# Fitting a nanobody to a DUF1878 family protein

An isoleucine on a helix is the landmark of this site, a greasy side chain with leucine, alanine and glycine nearby. It belongs to the target, a DUF1878 family protein from Halobacillus yeomjeoni. All structures and binding effects described here come from prediction, not from laboratory tests.

Target sequence: MKKYPFKKLVIENGITEEEYHHTMQLLENLDSTYQKEIEDGLLHHETLLIHFAGMLPYKLPVQQTISALEREGYFPDLMKKLKELSEE

Starting nanobody: QVQLQESGGGLVQAGGSLRLSCAASGTTYPINYMGWYRQAPGKEREFVATISRSGSTLYADSVKGRFTISRDNAKNTVYLQMNSLKPEDTAVYYCAVLIVHGTVNLYWGQGTQVTVSS

Predicted starting complex, target first:
Amino acid sequence: MKKYPFKKLVIENGITEEEYHHTMQLLENLDSTYQKEIEDGLLHHETLLIHFAGMLPYKLPVQQTISALEREGYFPDLMKKLKELSEE
Amino acid sequence: QVQLQESGGGLVQAGGSLRLSCAASGTTYPINYMGWYRQAPGKEREFVATISRSGSTLYADSVKGRFTISRDNAKNTVYLQMNSLKPEDTAVYYCAVLIVHGTVNLYWGQGTQVTVSS
Repeated sequence: MKKYPFKKLVIENGITEEEYHHTMQLLENLDSTYQKEIEDGLLHHETLLIHFAGMLPYKLPVQQTISALEREGYFPDLMKKLKELSEE
Repeated sequence: QVQLQESGGGLVQAGGSLRLSCAASGTTYPINYMGWYRQAPGKEREFVATISRSGSTLYADSVKGRFTISRDNAKNTVYLQMNSLKPEDTAVYYCAVLIVHGTVNLYWGQGTQVTVSS
């Protein structure tokens, strides 16, 4: 599934419907937090990564999930930021 | 192997205070982020607070103004000062640390019980 790398991860890792919905809710919450931090003029967003990693279902590998979501176009600004943070 | 040991939980009356500690051992790498999560019976795990190595913090809205996270980088220890405790703060509190070294590595403590009685 070259076009849908996140859908591939969901299938390959046996992600349940409940886990999928929790993941999408997590992303919506983090995106809202990120946009508010930008609006408030904050320059550092490092805590978003631990929030994402700590709440992501354990079956989803953190860096692969970020890459897959970015490639499918989900929350592009957030995924770019999380990718930067995960690379140091 | 990275080990996390939480302490400081217990039973406290509403309006009271507790201070949680979590000491990390078993790594020579700097710990990028440390944080606290909690889970009450029958509920999903909830984010509480995080602190970066540089001291940047983020809090859940439900604890802002009442809880303070801090860390001692020399001891690899994170603290959560919990003031004005409410019965809804009752949960098992989990320490987490994140080390970015090649990959993102997340480690969890065993948890410490906090019970707030009315």

Numbering runs sequentially along each chain. That isoleucine is target I50, initially touched by the binder's Y33, Y37, T50 and L98. Binder V104 rests against target V62, Q63 and S86. Every swap is made in the binder, on the best design so far, called the parent.

## S to T at position 56, T to N at position 103

These swaps likely make the binder neither tighter nor looser than the parent. In CDR2, T56 only grazes target E46 and T47, much as serine does. In CDR3, N103 sits closer against target Q63, to no evident benefit. The parent stays.

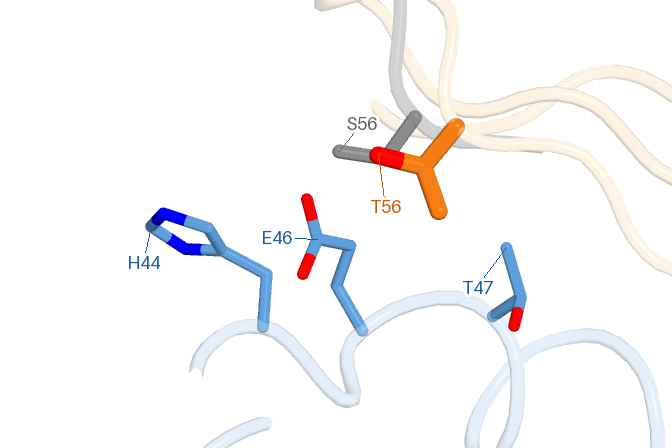
S to T at position 56 near target H44, E46 and T47, with the old side chain gray, the new orange and target residues blue. Throughout, dashed lines are the polar contacts of just the one model drawn; the text counts only contacts that most of the models share.

## Y to G at position 33, V to I at position 100

The prediction against the parent comes back better. Glycine in CDR1 gives up tyrosine's packing on target E46, L49 and I50, while the longer I100 in CDR3 settles against target S86. Perhaps the ring crowds the helix, but the effects cannot be separated. Both swaps carry forward.

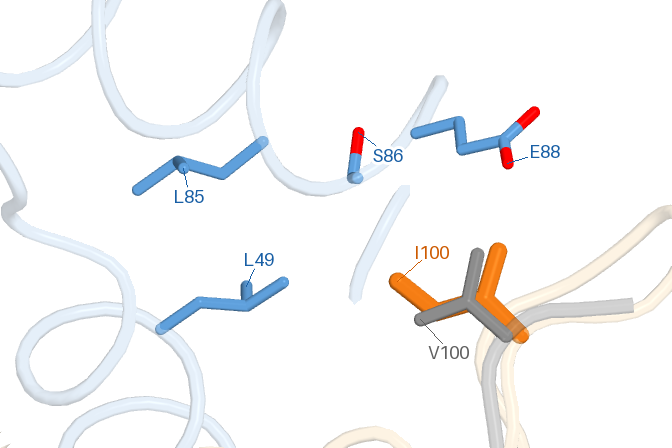
V to I at position 100, with target L49, L85, S86 and E88.

## I to T at position 100, V to I at position 104

In predicted binding, this pair underperforms the parent. Binder T100 still meets target S86, and I104 keeps valine's packing and backbone hydrogen bond to target Q63. The contacts do not explain the loss, and both swaps are dropped.

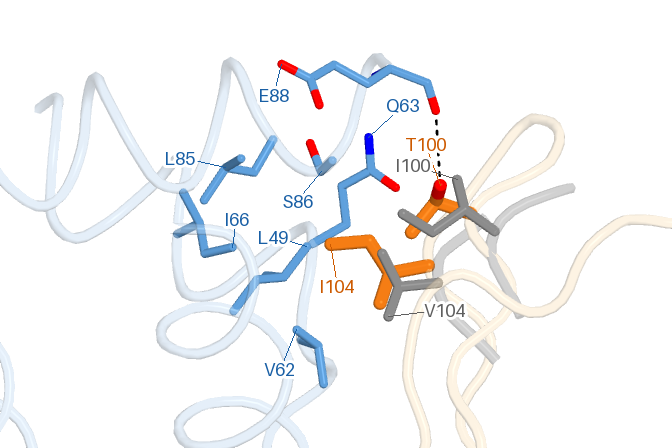
V to I at position 104 and I to T at position 100, with target V62, Q63 and S86.

## S to R at position 52, T to V at position 57

I read this as a large predicted loss for binding. Both original CDR2 residues merely brush target T47, with S52 also near E46 and I50. The variant has no reliable placement on the target, possibly because arginine needs more room than serine. The parent stays.

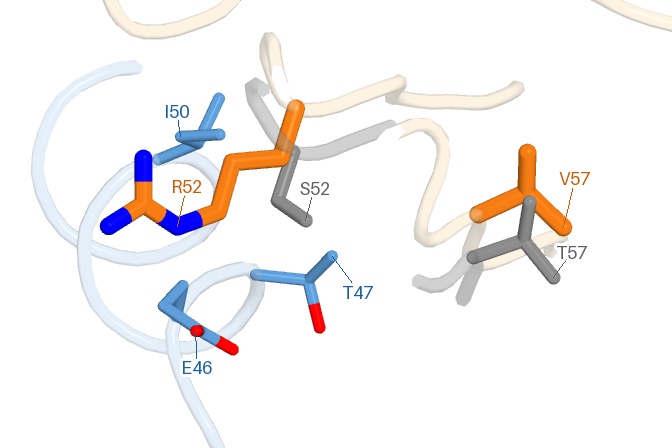
S to R at position 52 and T to V at position 57, with target E46, T47 and I50.

## L to F at position 58, V to L at position 104

This pair likely makes a tighter binder. In CDR2, F58 keeps target T33 and T47 but leaves H51. Binder L104 retains valine's contacts and reaches target L49, plausibly a good hydrophobic match, while binder L98 regains its packing on target I50. This design becomes the parent.

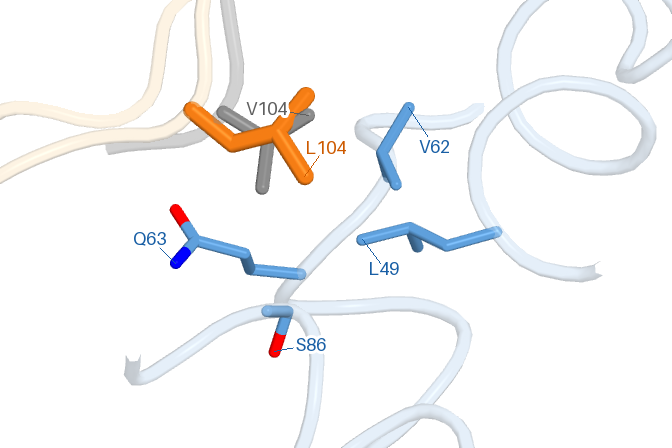
V to L at position 104, with target L49, V62, Q63 and S86.

## I to V at position 51, S to G at position 56

The predicted result is roughly equivalent to the parent. Before and after, these CDR2 positions only skim target I50 and T47 respectively, so trimming them probably removes little of use. Neither swap is kept.

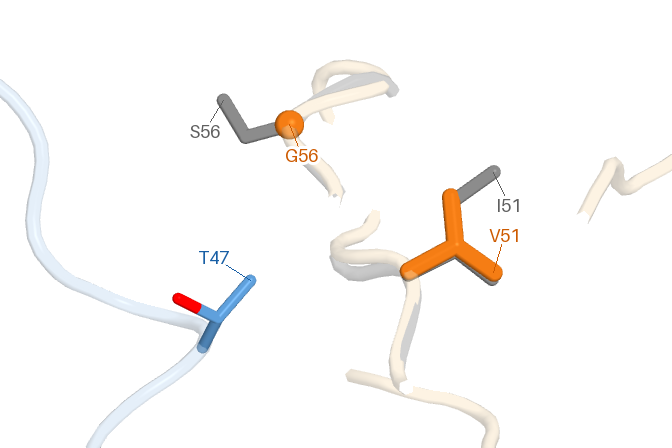
S to G at position 56 and I to V at position 51, with target T47.

## S to G at position 52, F to M at position 58

This design about matches the parent in predicted binding. Binder G52 remains peripheral, and flexible M58 trades target T33 for L48 and H51 while keeping T47. The CDR2 backbone also gains hydrogen bonding to target E46, without net benefit. The parent stays.

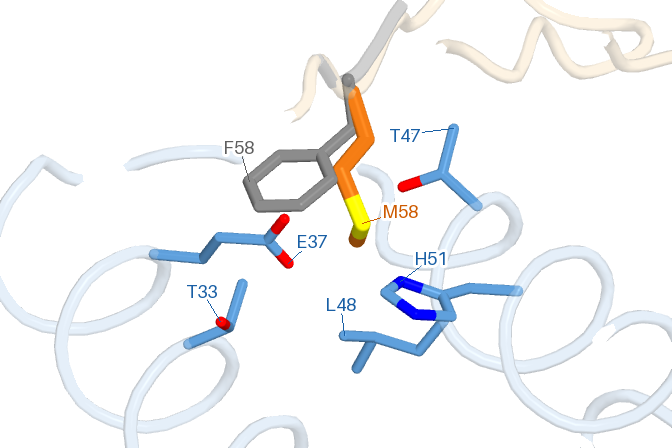
F to M at position 58, with target T33, T47, L48 and H51.

## F to W at position 58, L to F at position 106

As I see it, predicted binding suffers badly. Binder W58 spreads onto target L30, L48 and H51, and F106 in CDR3 covers target G54 as well as A53. Yet binder Y37 loses its hydrogen bond to the target I50 backbone. The larger rings may disturb the seating, and both are dropped.

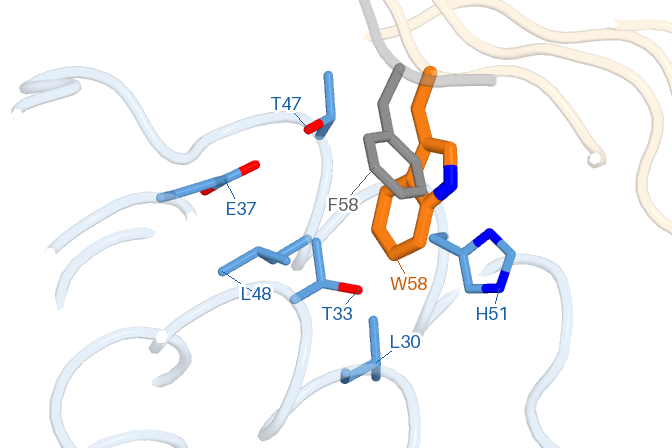
F to W at position 58, with target L30, T33, T47, L48 and H51.

## G to R at position 33, S to N at position 52

These swaps likely make a much looser binder. Small residues that barely reach target I50 give way to larger polar ones, and no dependable complex emerges. Crowding beside the helix is a plausible cause. The parent stays.

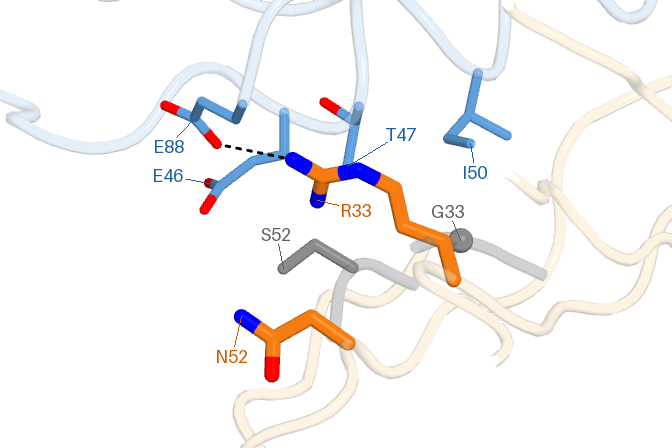
G to R at position 33 and S to N at position 52, with target E46, T47 and I50.

## L to Y at position 98, I to R at position 100

The prediction comes back far worse. In CDR3, Y98 adds target A53 to leucine's L49 and I50, and R100 hydrogen bonds to the backbone of target L85 and S86. Meanwhile binder L104 lets go of target V62 and Q63, suggesting that the bulk displaces a useful anchor. Neither swap survives.

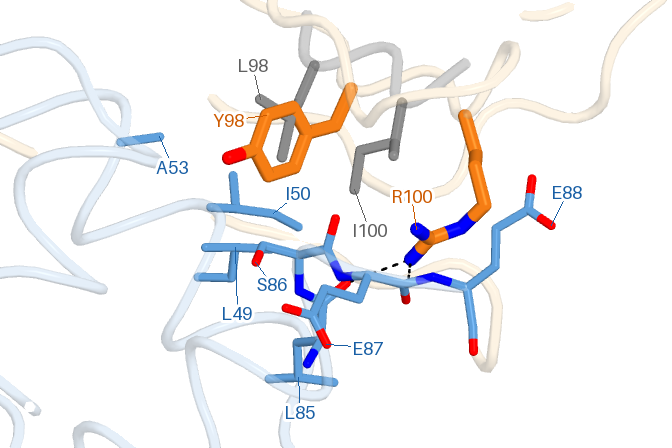
L to Y at position 98 and I to R at position 100, with target L49, I50, A53, L85 and S86.

## G to Y at position 33, F to G at position 58

This pair falls far short of the parent in predicted binding. The restored binder Y33 packs against target E46 and I50, while G58 loses the ring's hold on target T33 and T47. Either crowding or lost packing could be responsible. The parent stays.

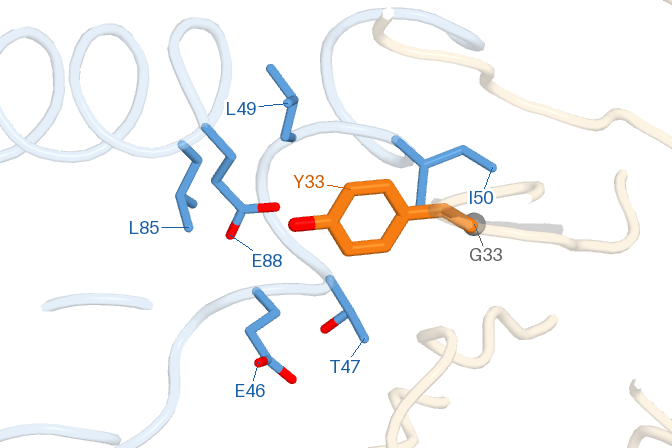
G to Y at position 33, with target E46, T47, L49 and I50.

## G to D at position 33, S to K at position 52

To my eye, this is a heavy predicted loss. Binder K52 now forms a salt bridge with target E88, but D33 puts a negative charge near target E46 and greasy I50, likely an awkward setting. Binder F47 also loses target M55. Both swaps are dropped.

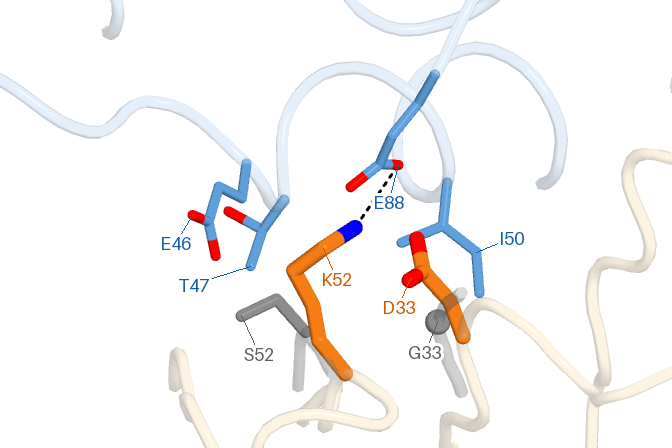
S to K at position 52 and G to D at position 33, with target E46, I50 and E88.

## G to L at position 35, F to S at position 58

These swaps likely tighten binding. In CDR1, where glycine has no steady contact, L35 packs on target I50 and G54, apparently filling a hydrophobic gap. Binder S58 keeps target T47 but releases T33. Binder Y37 loses its hydrogen bond to the target I50 backbone, while binder R45 gains one to the target M55 backbone. Both swaps carry forward.

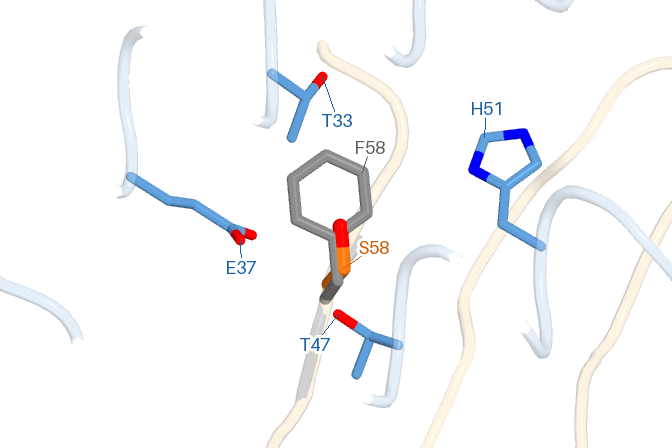
F to S at position 58, with target T33, E37, T47 and H51.

## G to L at position 33, L to V at position 98

The predicted outcome is far worse, with no trustworthy binding arrangement. Leucine adds bulk where glycine just brushes target I50, and valine shortens a side chain that packs on target L49 and I50. Either could spoil the fit, so the parent stays.

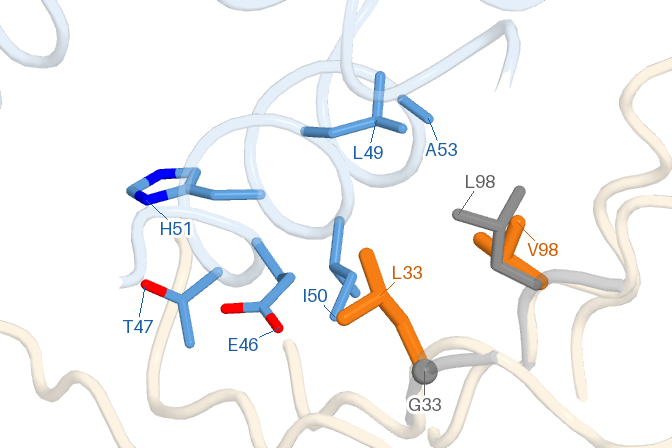
L to V at position 98 and G to L at position 33, overlaid on the parent's pose, with target L49 and I50.

## S to R at position 56, L to W at position 106

This design trails the parent in predicted binding. Binder R56 turns a glancing contact into a salt bridge with target E46. Binder W106 adds packing on target I50 and a hydrogen bond to the A53 backbone, but binder L35 loses target G54, perhaps displaced by the ring. Neither swap is kept.

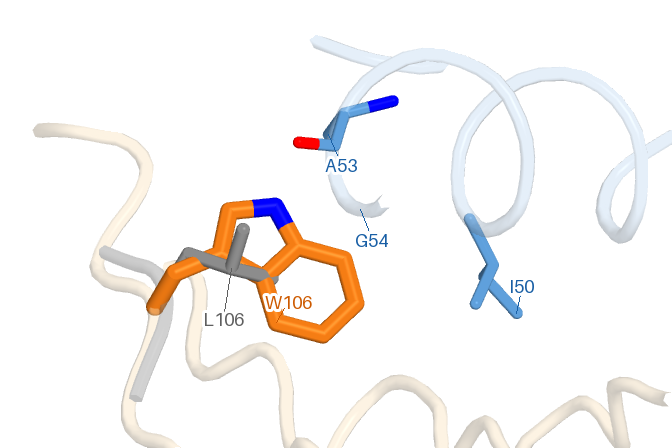
L to W at position 106, with target I50, A53 and G54.

## S to N at position 56, L to P at position 104

I would call this a non-event for predicted binding. Binder N56 gains a hydrogen bond to target E46. Compact, nonpolar P104 keeps target V62 and Q63, exchanging L49 for S86. The changes may be minor or may cancel, and the parent stays.

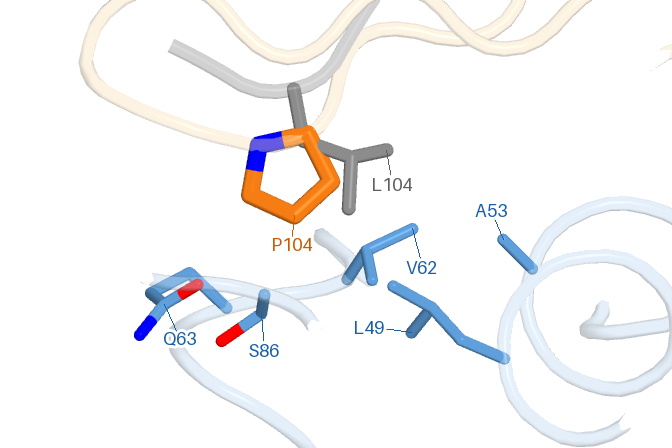
L to P at position 104, with target L49, V62, Q63 and S86.

## G to Y at position 33, L to G at position 35

These reversions likely loosen binding greatly. Binder Y33 returns to target E46 and I50, while G35 gives up leucine's packing on target I50 and G54. Binder R45 also loses its bond to the target M55 backbone. Bulk seems better placed at 35 than at 33, and the parent stays.

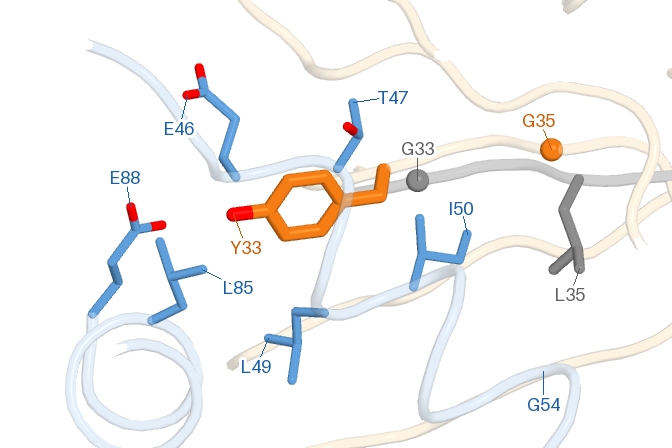
G to Y at position 33 and L to G at position 35, with target E46, I50 and G54.

## S to R at position 56, T to I at position 103

The prediction is about level with the parent. This time binder R56 forms no salt bridge, only grazing target L42, H44 and T47. Binder I103, like threonine, hardly meets target Q63. The parent stays, and the result hints that tryptophan, more than arginine, drove their earlier joint loss.

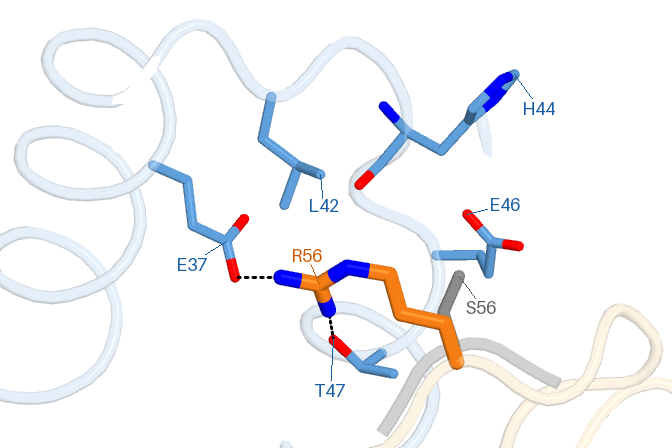
S to R at position 56, with target L42, H44, E46 and T47.

## What this target wants from a binder

The best design is the one that introduces L35 and S58, and it also carries G33, I100 and L104. It is predicted to bind far better than the start, with a confidently modelled interface.

Final nanobody: QVQLQESGGGLVQAGGSLRLSCAASGTTYPINGMLWYRQAPGKEREFVATISRSGSTSYADSVKGRFTISRDNAKNTVYLQMNSLKPEDTAVYYCAVLIIHGTLNLYWGQGTQVTVSS

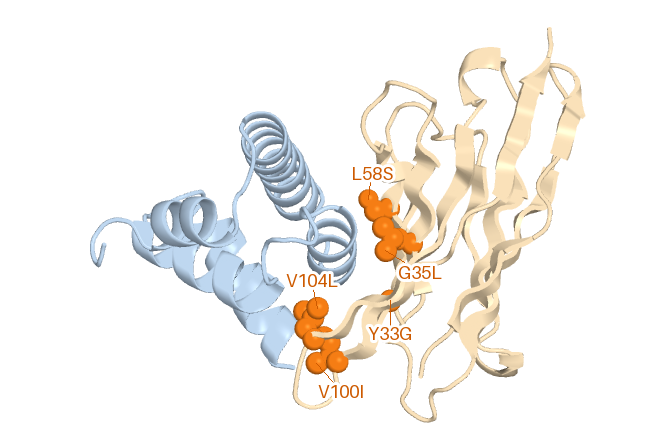
The final complex, with the target pale blue, the binder pale orange and side chains that differ from the start as orange spheres.

The predictions favor medium-sized hydrophobic side chains along the target helix. Binder L35 covers target I50 and G54, L98 meets L49 and I50, and L106 lies on A53 and G54. Binder L104 links target L49 to V62 and Q63, though proline appears tolerable there.

The binder's framework, never varied here, matters to the modelled interface too. Its Y37, R45 and F47 gather around target M55, with R45 hydrogen bonding to the target backbone. Binder E44 sits near the like-charged target E18, a possible weakness left untested.

Because swaps come in pairs, preferences at single positions remain inferences. The predictions favor glycine at binder position 33, serine or glycine at 52, and retaining isoleucine at 100. Serine suffices at 58 alongside L35, and 56 and 103 appear permissive. They argue against aromatic rings at 98 and 106, shortening 98, and adding salt bridges or bulk at the expense of the existing hydrophobic fit.